Tuning a helical minibinder against an ASCH domain-containing protein

The starting design is a 67-residue minibinder that lays two helices across a largely acidic face of its target, an ASCH domain-containing protein.

Target sequence: MLIKLEVLEKIKSGEITLQFRRWRRRTVKAGGTLKTKVGVLQIGAITPIRAEDVTDTDARRAGFRDVADFLVWLDTMKQGELDRIEVSYKGE

Starting binder sequence: QHHQHEEELRRLLRALRIIARRILLLIMRHLANGHQDDREFRREMRRYIRLGRRIYRRYLRERRQQQ

Predicted starting complex, target first:
Amino acid sequence: MLIKLEVLEKIKSGEITLQFRRWRRRTVKAGGTLKTKVGVLQIGAITPIRAEDVTDTDARRAGFRDVADFLVWLDTMKQGELDRIEVSYKGE
Amino acid sequence: QHHQHEEELRRLLRALRIIARRILLLIMRHLANGHQDDREFRREMRRYIRLGRRIYRRYLRERRQQQ
Repeated sequence: MLIKLEVLEKIKSGEITLQFRRWRRRTVKAGGTLKTKVGVLQIGAITPIRAEDVTDTDARRAGFRDVADFLVWLDTMKQGELDRIEVSYKGE
Repeated sequence: QHHQHEEELRRLLRALRIIARRILLLIMRHLANGHQDDREFRREMRRYIRLGRRIYRRYLRERRQQQ
């Protein structure tokens, strides 16, 4: 799971608490961890979700301004199943 | 500032266009499936319509603030 440094810093600060991914195979497991340049991330629940069910709150938790920005971003991706991934900063 | 408002209007219109396309695809899929899963179709349709209405209201609000 590749995450830009800018996003990693926002996860570390608590500004970002969700990630959305469309992938052929999941690269992280629910309840697992991910080592990154800013430290270890805690991976929480991974939930399949439909685009029409994404709320402004969820979009903002993932770093989008609102669901409009989320939809524009999602439209740049191929069709497929969408995962809602809870993330947090664990520390060392 | 005028660039920020113009960009805001453009992004909201793009989101509305995406919603309209998704609604059309949902309708075409429902017709192709012989109206199977009608309850699911109605649920998805209501959610997209609600979402489109919310974004359209933001678009109208943004347009008024330019006057």

Nothing here is measured in a lab: every structure and every effect on binding is a computed prediction.

The middle of the interface is hydrophobic. Binder A15, I18 and I19 on the first helix, with L51 and I55 on the second, cover a helical patch formed by target V67, A68, L71 and V72. Around it, binder arginines pair with target D53, D56, D66, D69 and D75, while binder glutamates reach the target's loop residues R50 and R65. Each mutant is made from, and compared with, the best design so far, called the current lead. Substitutions always refer to the binder.

Incorporating D37G and Y48S is predicted to leave affinity about the same. Position 37 lies in the binder's loop and has no lasting contact with the target in either form. On the second helix, Y48 rests against target E52 and hydrogen bonds to it, whereas serine hardly reaches it. Binder R22 picks up a salt bridge to E52, which may offset the loss. Neither substitution is kept.

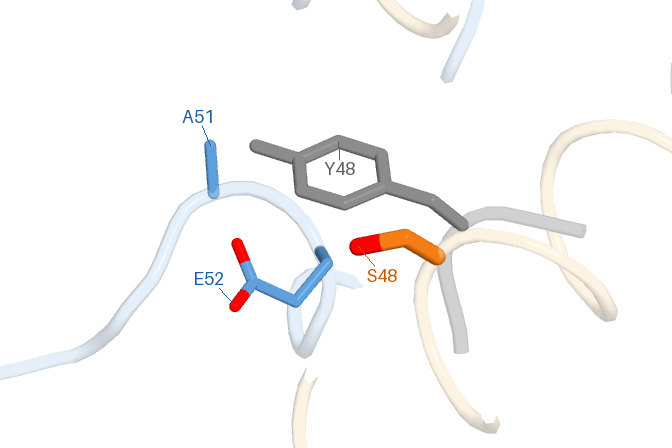
Y48S beside target A51 and E52, with the old side chain in gray, the new one in orange and target residues in blue. Dashes in these pictures mark polar contacts in a single prediction; the text counts only contacts that most of the models share.

The modelled interaction of the L12P and R14K mutant loses strength against the current lead. On the first helix, lysine lies against target V72 just as R14 does, while proline gives up the faint touch of L12 on target A68. Binder R11 also loses its salt bridge to target D66. Proline disrupts helical hydrogen bonding, making it the likelier culprit, although the pair is not separated.

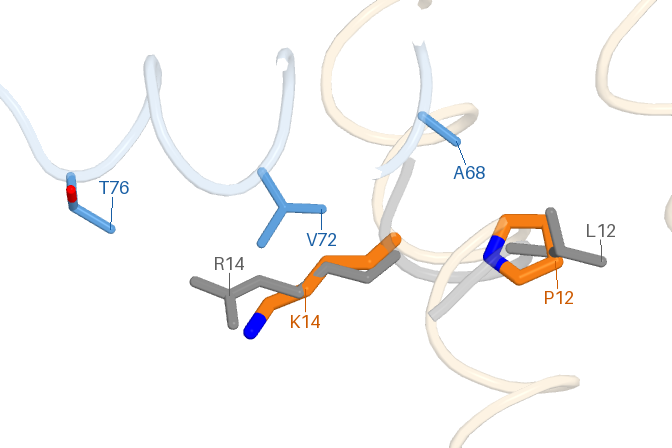
L12P and R14K with target A68, V72 and T76.

For the A15I, Y48F and R58Q mutant, predicted affinity declines sharply. In the lead, A15 sits against target A68, Y48 hydrogen bonds to target E52, and R58 pairs with target D56 and D66. The mutant cannot be placed reliably on the target, so its contacts are unknown. Crowding at position 15, the missing hydroxyl and the lost charge could each contribute.

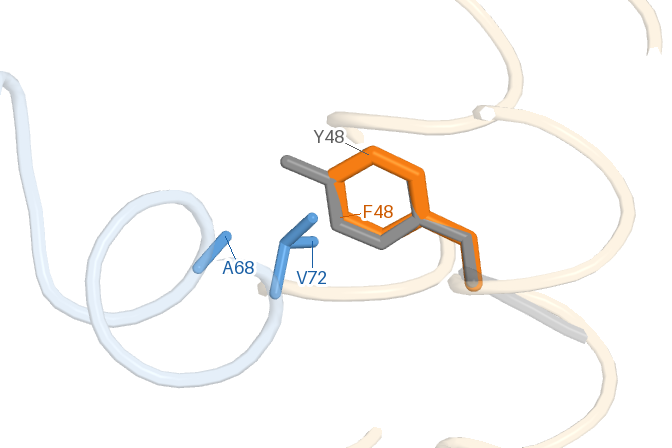
Y48F with target A68 and V72, the old binder overlaid on the new pose.

What R29A is expected to do to binding is leave it as is. Neither arginine nor alanine at this first-helix position keeps in contact with the target, which probably explains the indifference. The lead retains R29.

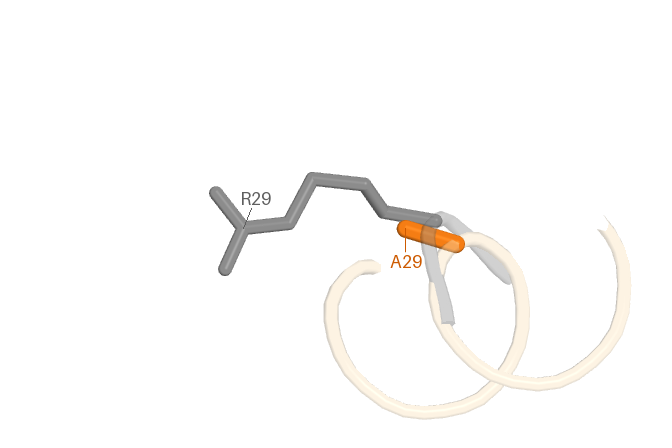
R29A, with no target residue near enough to draw.

The computed outcome for Y48S alone, compared with the current lead, is a wash. Once again the tyrosine's hydrogen bond and packing with target E52 disappear, and binder R22 forms a salt bridge to that glutamate. Binder R47 also comes near the like charge of target R50. The aromatic ring seems dispensable in this design, but serine offers no advantage and is not adopted.

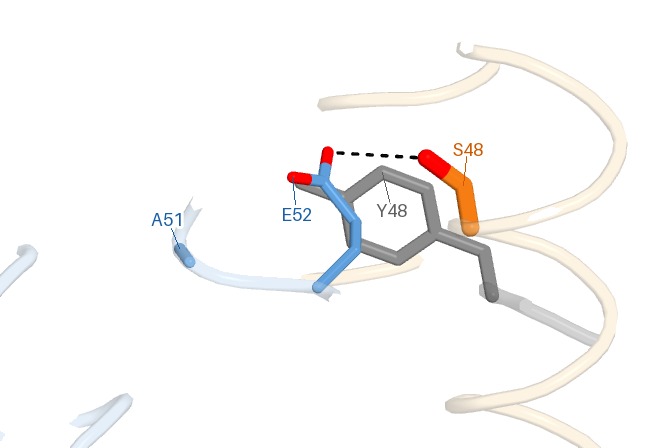
Y48S with target A51 and E52.

Incorporating I18L is predicted to reduce affinity. Both side chains reach from the first helix to target V72 and D75, so the contacts do not explain the drop. Isoleucine branches closer to the backbone than leucine does, and that shape may simply fit this surface better.

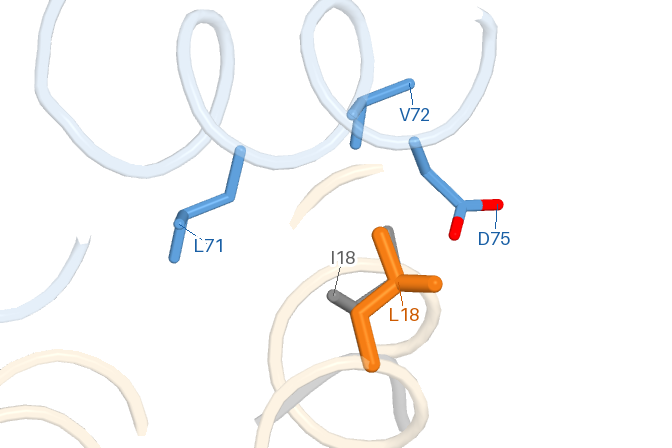
I18L with target L71, V72 and D75.

The interaction made by the Y48E, I55Y and R58E mutant is computed to be far weaker than the lead's, and no dependable binding arrangement emerges. The substitutions put one glutamate where Y48 meets target E52 and another where R58 pairs with target D56 and D66, inviting repulsion at both sites. Tyrosine also adds bulk where I55 meets target A68. Any of these second-helix changes could be responsible.

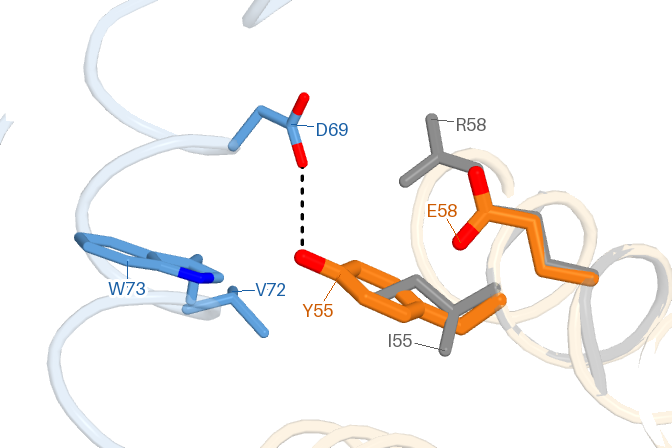
I55Y and R58E with target D69, V72 and W73, the old binder overlaid on the new pose.

For the I18H, R22I and I55Y mutant, expected affinity falls steeply, leaving the binder's placement uncertain. In the lead, I18 covers target V72 and D75, I55 covers target A68, and binder R22 lies near the target's own R22. Removing that like-charge pairing might be harmless, while a polar histidine and a bulky tyrosine could disturb the central packing. Their separate effects are unknown.

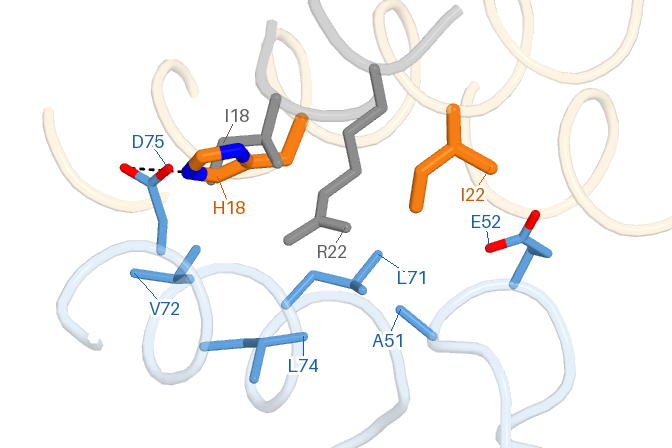
I18H and R22I with target A51, E52, L71, V72, L74 and D75.

What E8Q and E40D do to predicted binding is very little. On the first helix, glutamine turns the E8 salt bridge with target R65 into a hydrogen bond. On the second, the shorter aspartate loses the E40 salt bridge with target R50. Neither charge pair appears essential in this combination, and the starting design remains the lead.

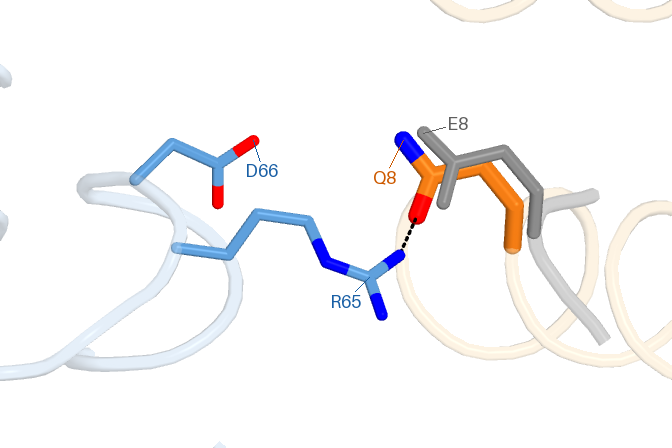
E8Q with target R65 and D66.

The predicted outcome for R47L, set against the current lead, is a large loss. From the second helix, R47 lies along target E52 and D53 and forms a salt bridge with D53. With leucine there, the binder finds no convincing position. This single substitution suggests that the acidic patch needs arginine's charge, its reach or both, and that hydrophobic packing is a poor replacement.

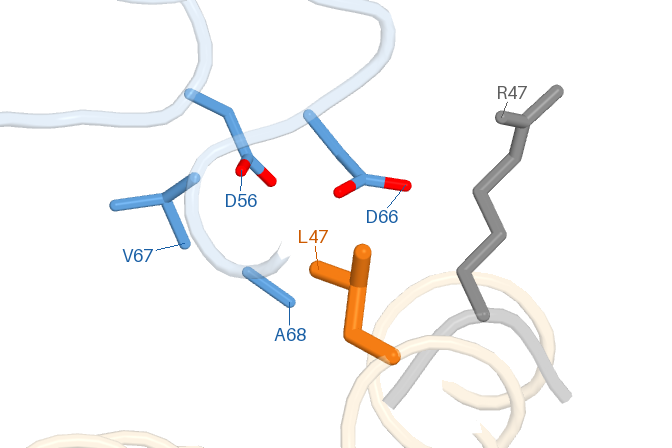
R47L with target D56, D66, V67 and A68, the old binder overlaid on the new pose.

Incorporating H35G and Y48T is predicted to boost affinity. Loop position 35 has no persistent target contact before or after. Threonine only grazes target E52, giving up the tyrosine's hydrogen bond, and binder R22 gains a salt bridge to E52. That bridge also appears with Y48S, so it cannot by itself explain the gain. Glycine may ease the loop's turn, or threonine may fit better locally. Both substitutions go forward in the new lead.

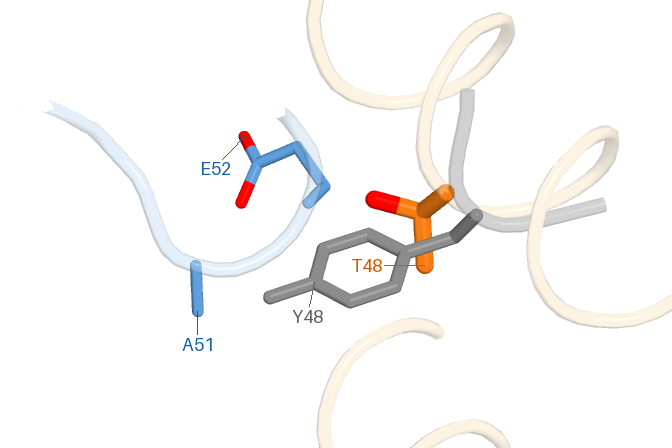
Y48T with target A51 and E52.

The modelled interaction of the T48S mutant loses a great deal of strength against this lead, with no trustworthy placement on the target. Threonine only brushes target E52, so its contacts do not account for such a cost from one methyl group. Serine is tolerated in the starting design, which suggests that the preference here depends on the surrounding sequence. T48 stays.

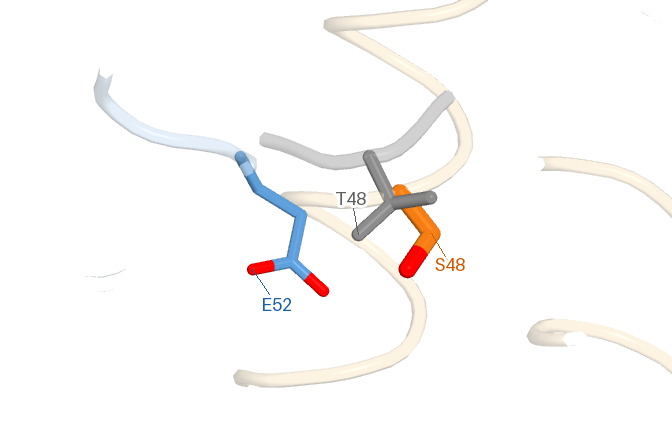
T48S with target E52.

For the E8D mutant, computed affinity declines severely, and the bound arrangement becomes unclear. E8 forms a salt bridge with target R65, and aspartate offers the same charge on a side chain one carbon shorter. Since glutamine is tolerated here alongside E40D in the starting design, reach may matter more than charge.

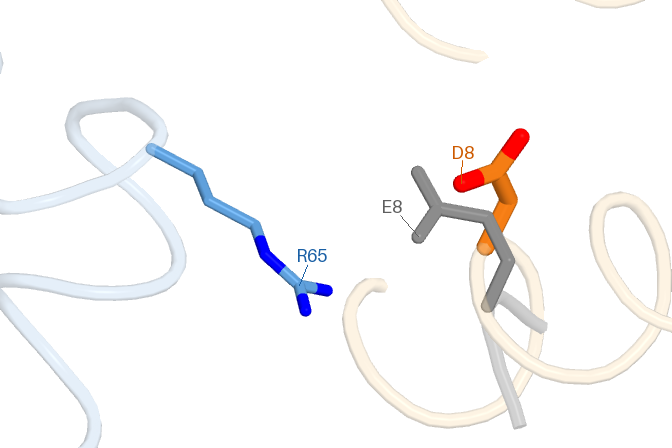
E8D with target R65.

What R22M, L25R and R58K are predicted to do to binding is strengthen it. Methionine trades the R22 salt bridge with target E52 for packing against target A51 and E52. Further along the first helix, R25 just reaches target Q79, where L25 has no regular partner. K58 keeps the salt bridge to target D66 but loses the one to D56, and binder L51 gains contact with target E52. Better packing around E52 is a plausible reason, though no substitution can be credited alone. All three enter the lead.

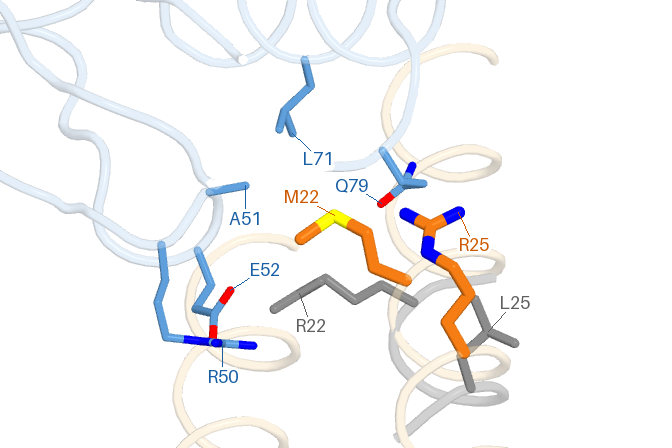
R22M and L25R with target R50, A51, E52, L71 and Q79.

The expected outcome for R43D, relative to the current lead, is a loss. In this lead, R43 on the second helix sits near the like charge of target R50 but also forms a salt bridge with target D53. Aspartate engages neither, and binder R47 ends up close to R50. The attraction to D53 seems to be worth the nearby repulsion, and R43 is retained.

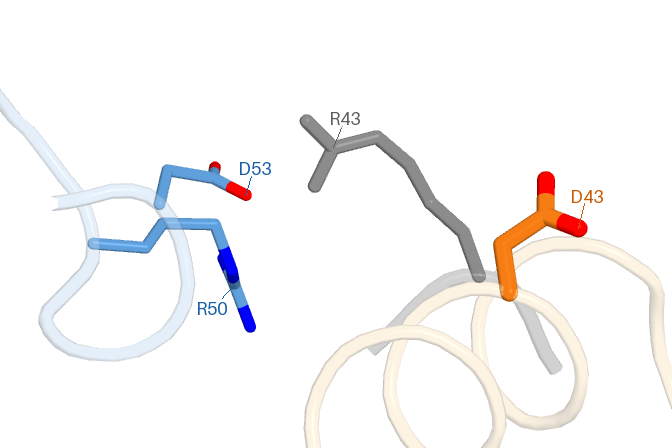
R43D with target R50 and D53.

Incorporating I19L and E44A is predicted to lower affinity. Leucine keeps the first-helix contact of I19 with target L71. On the second helix, alanine gives up the packing and salt bridge of E44 with target R50 and scarcely meets target E52. Binder R43 also loses target D53, and binder L51 loses target L71. The interface appears to loosen beyond the substituted sites, and either change could be the cause.

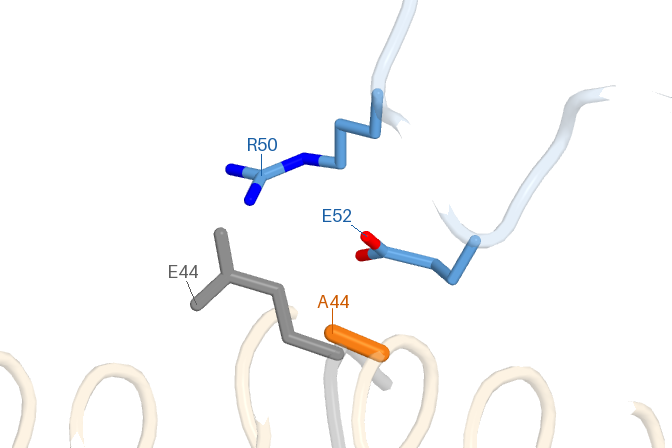
E44A with target R50 and E52.

The interaction made by the E44R mutant gains predicted strength over the current lead. Position 44 faces opposite charges on the target, R50 and E52. Glutamate pairs with R50 while sitting near the like charge of E52. Arginine reverses this, pairing with E52 and lying against both residues despite the positive charge of R50. A long side chain that engages E52 seems the better match for this mostly acidic region. E44R joins the lead.

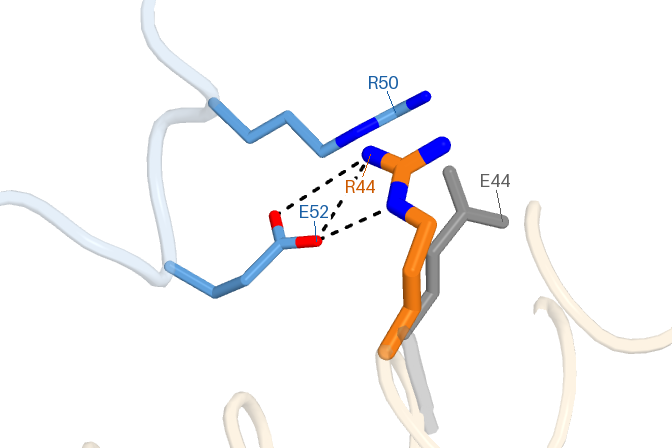
E44R with target R50 and E52.

For the A15R and I55V mutant, modelled affinity declines drastically, and the binder has no well-defined position. In the lead, A15 sits against target A68, and I55 against target V67 and A68. Arginine would force a large, charged group into that hydrophobic center, while valine would trim its packing. Both mutants that enlarge A15 fare badly, which fits a tight space, though each carries other changes.

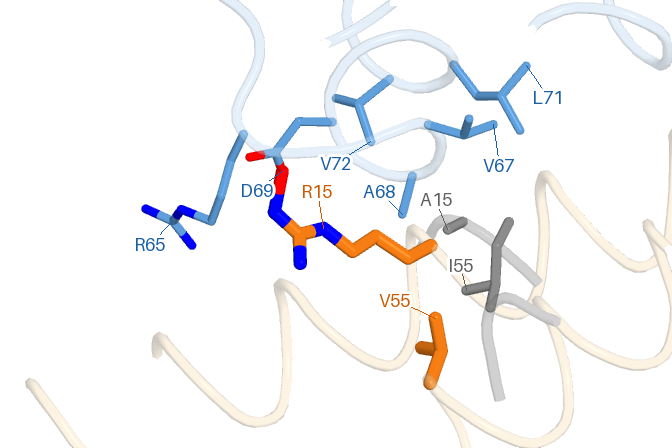
A15R and I55V with target R65, V67, A68, D69, L71 and V72.

The best design overall carries R22M, L25R, H35G, E44R, Y48T and R58K. It is predicted to bind far better than the starting design, and its interface is modelled with confidence.

Final binder sequence: QHHQHEEELRRLLRALRIIARMILRLIMRHLANGGQDDREFRRRMRRTIRLGRRIYRKYLRERRQQQ

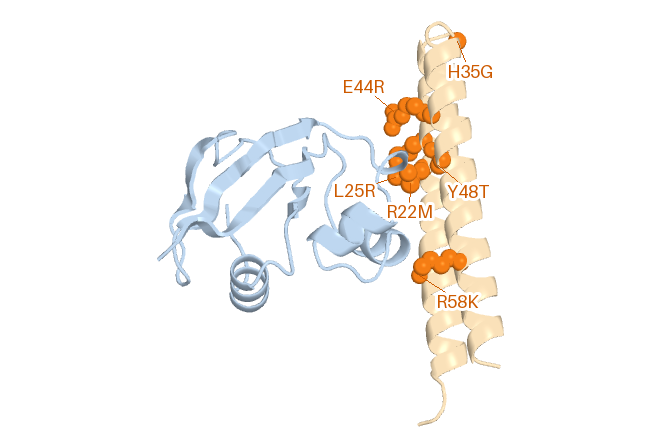
The final complex, with the target in pale blue, the binder in pale orange and side chains that differ from the start as orange spheres.

The predictions favor a closely fitted hydrophobic center over target V67, A68, L71 and V72, supplied by binder A15, I18, I19, L51 and I55. Shape appears to count, since even leucine is worse than isoleucine at 18. A small residue at 15 and isoleucine at 55 look safest, although that evidence comes from combined substitutions. In the best design, binder M22 extends the packing to target A51 and E52.

Around that center, the predictions favor long, positive side chains. Binder R43, R44 and R47, facing target E52 and D53, each have support from a single substitution. Binder R11, R21 and K58 pair with target D69, D75 and D66, respectively. The target's R65 is met by binder E8 and E62, and position 8 seems to need the reach of glutamate or glutamine. At binder position 48, threonine is favored in the company of G35, despite little direct contact.

The changes to avoid, by these predictions, are proline within the first helix, bulky or charged groups in the hydrophobic center, acidic residues facing the target's acidic patches, leucine in place of R47, and shortening E8 to aspartate or T48 to serine.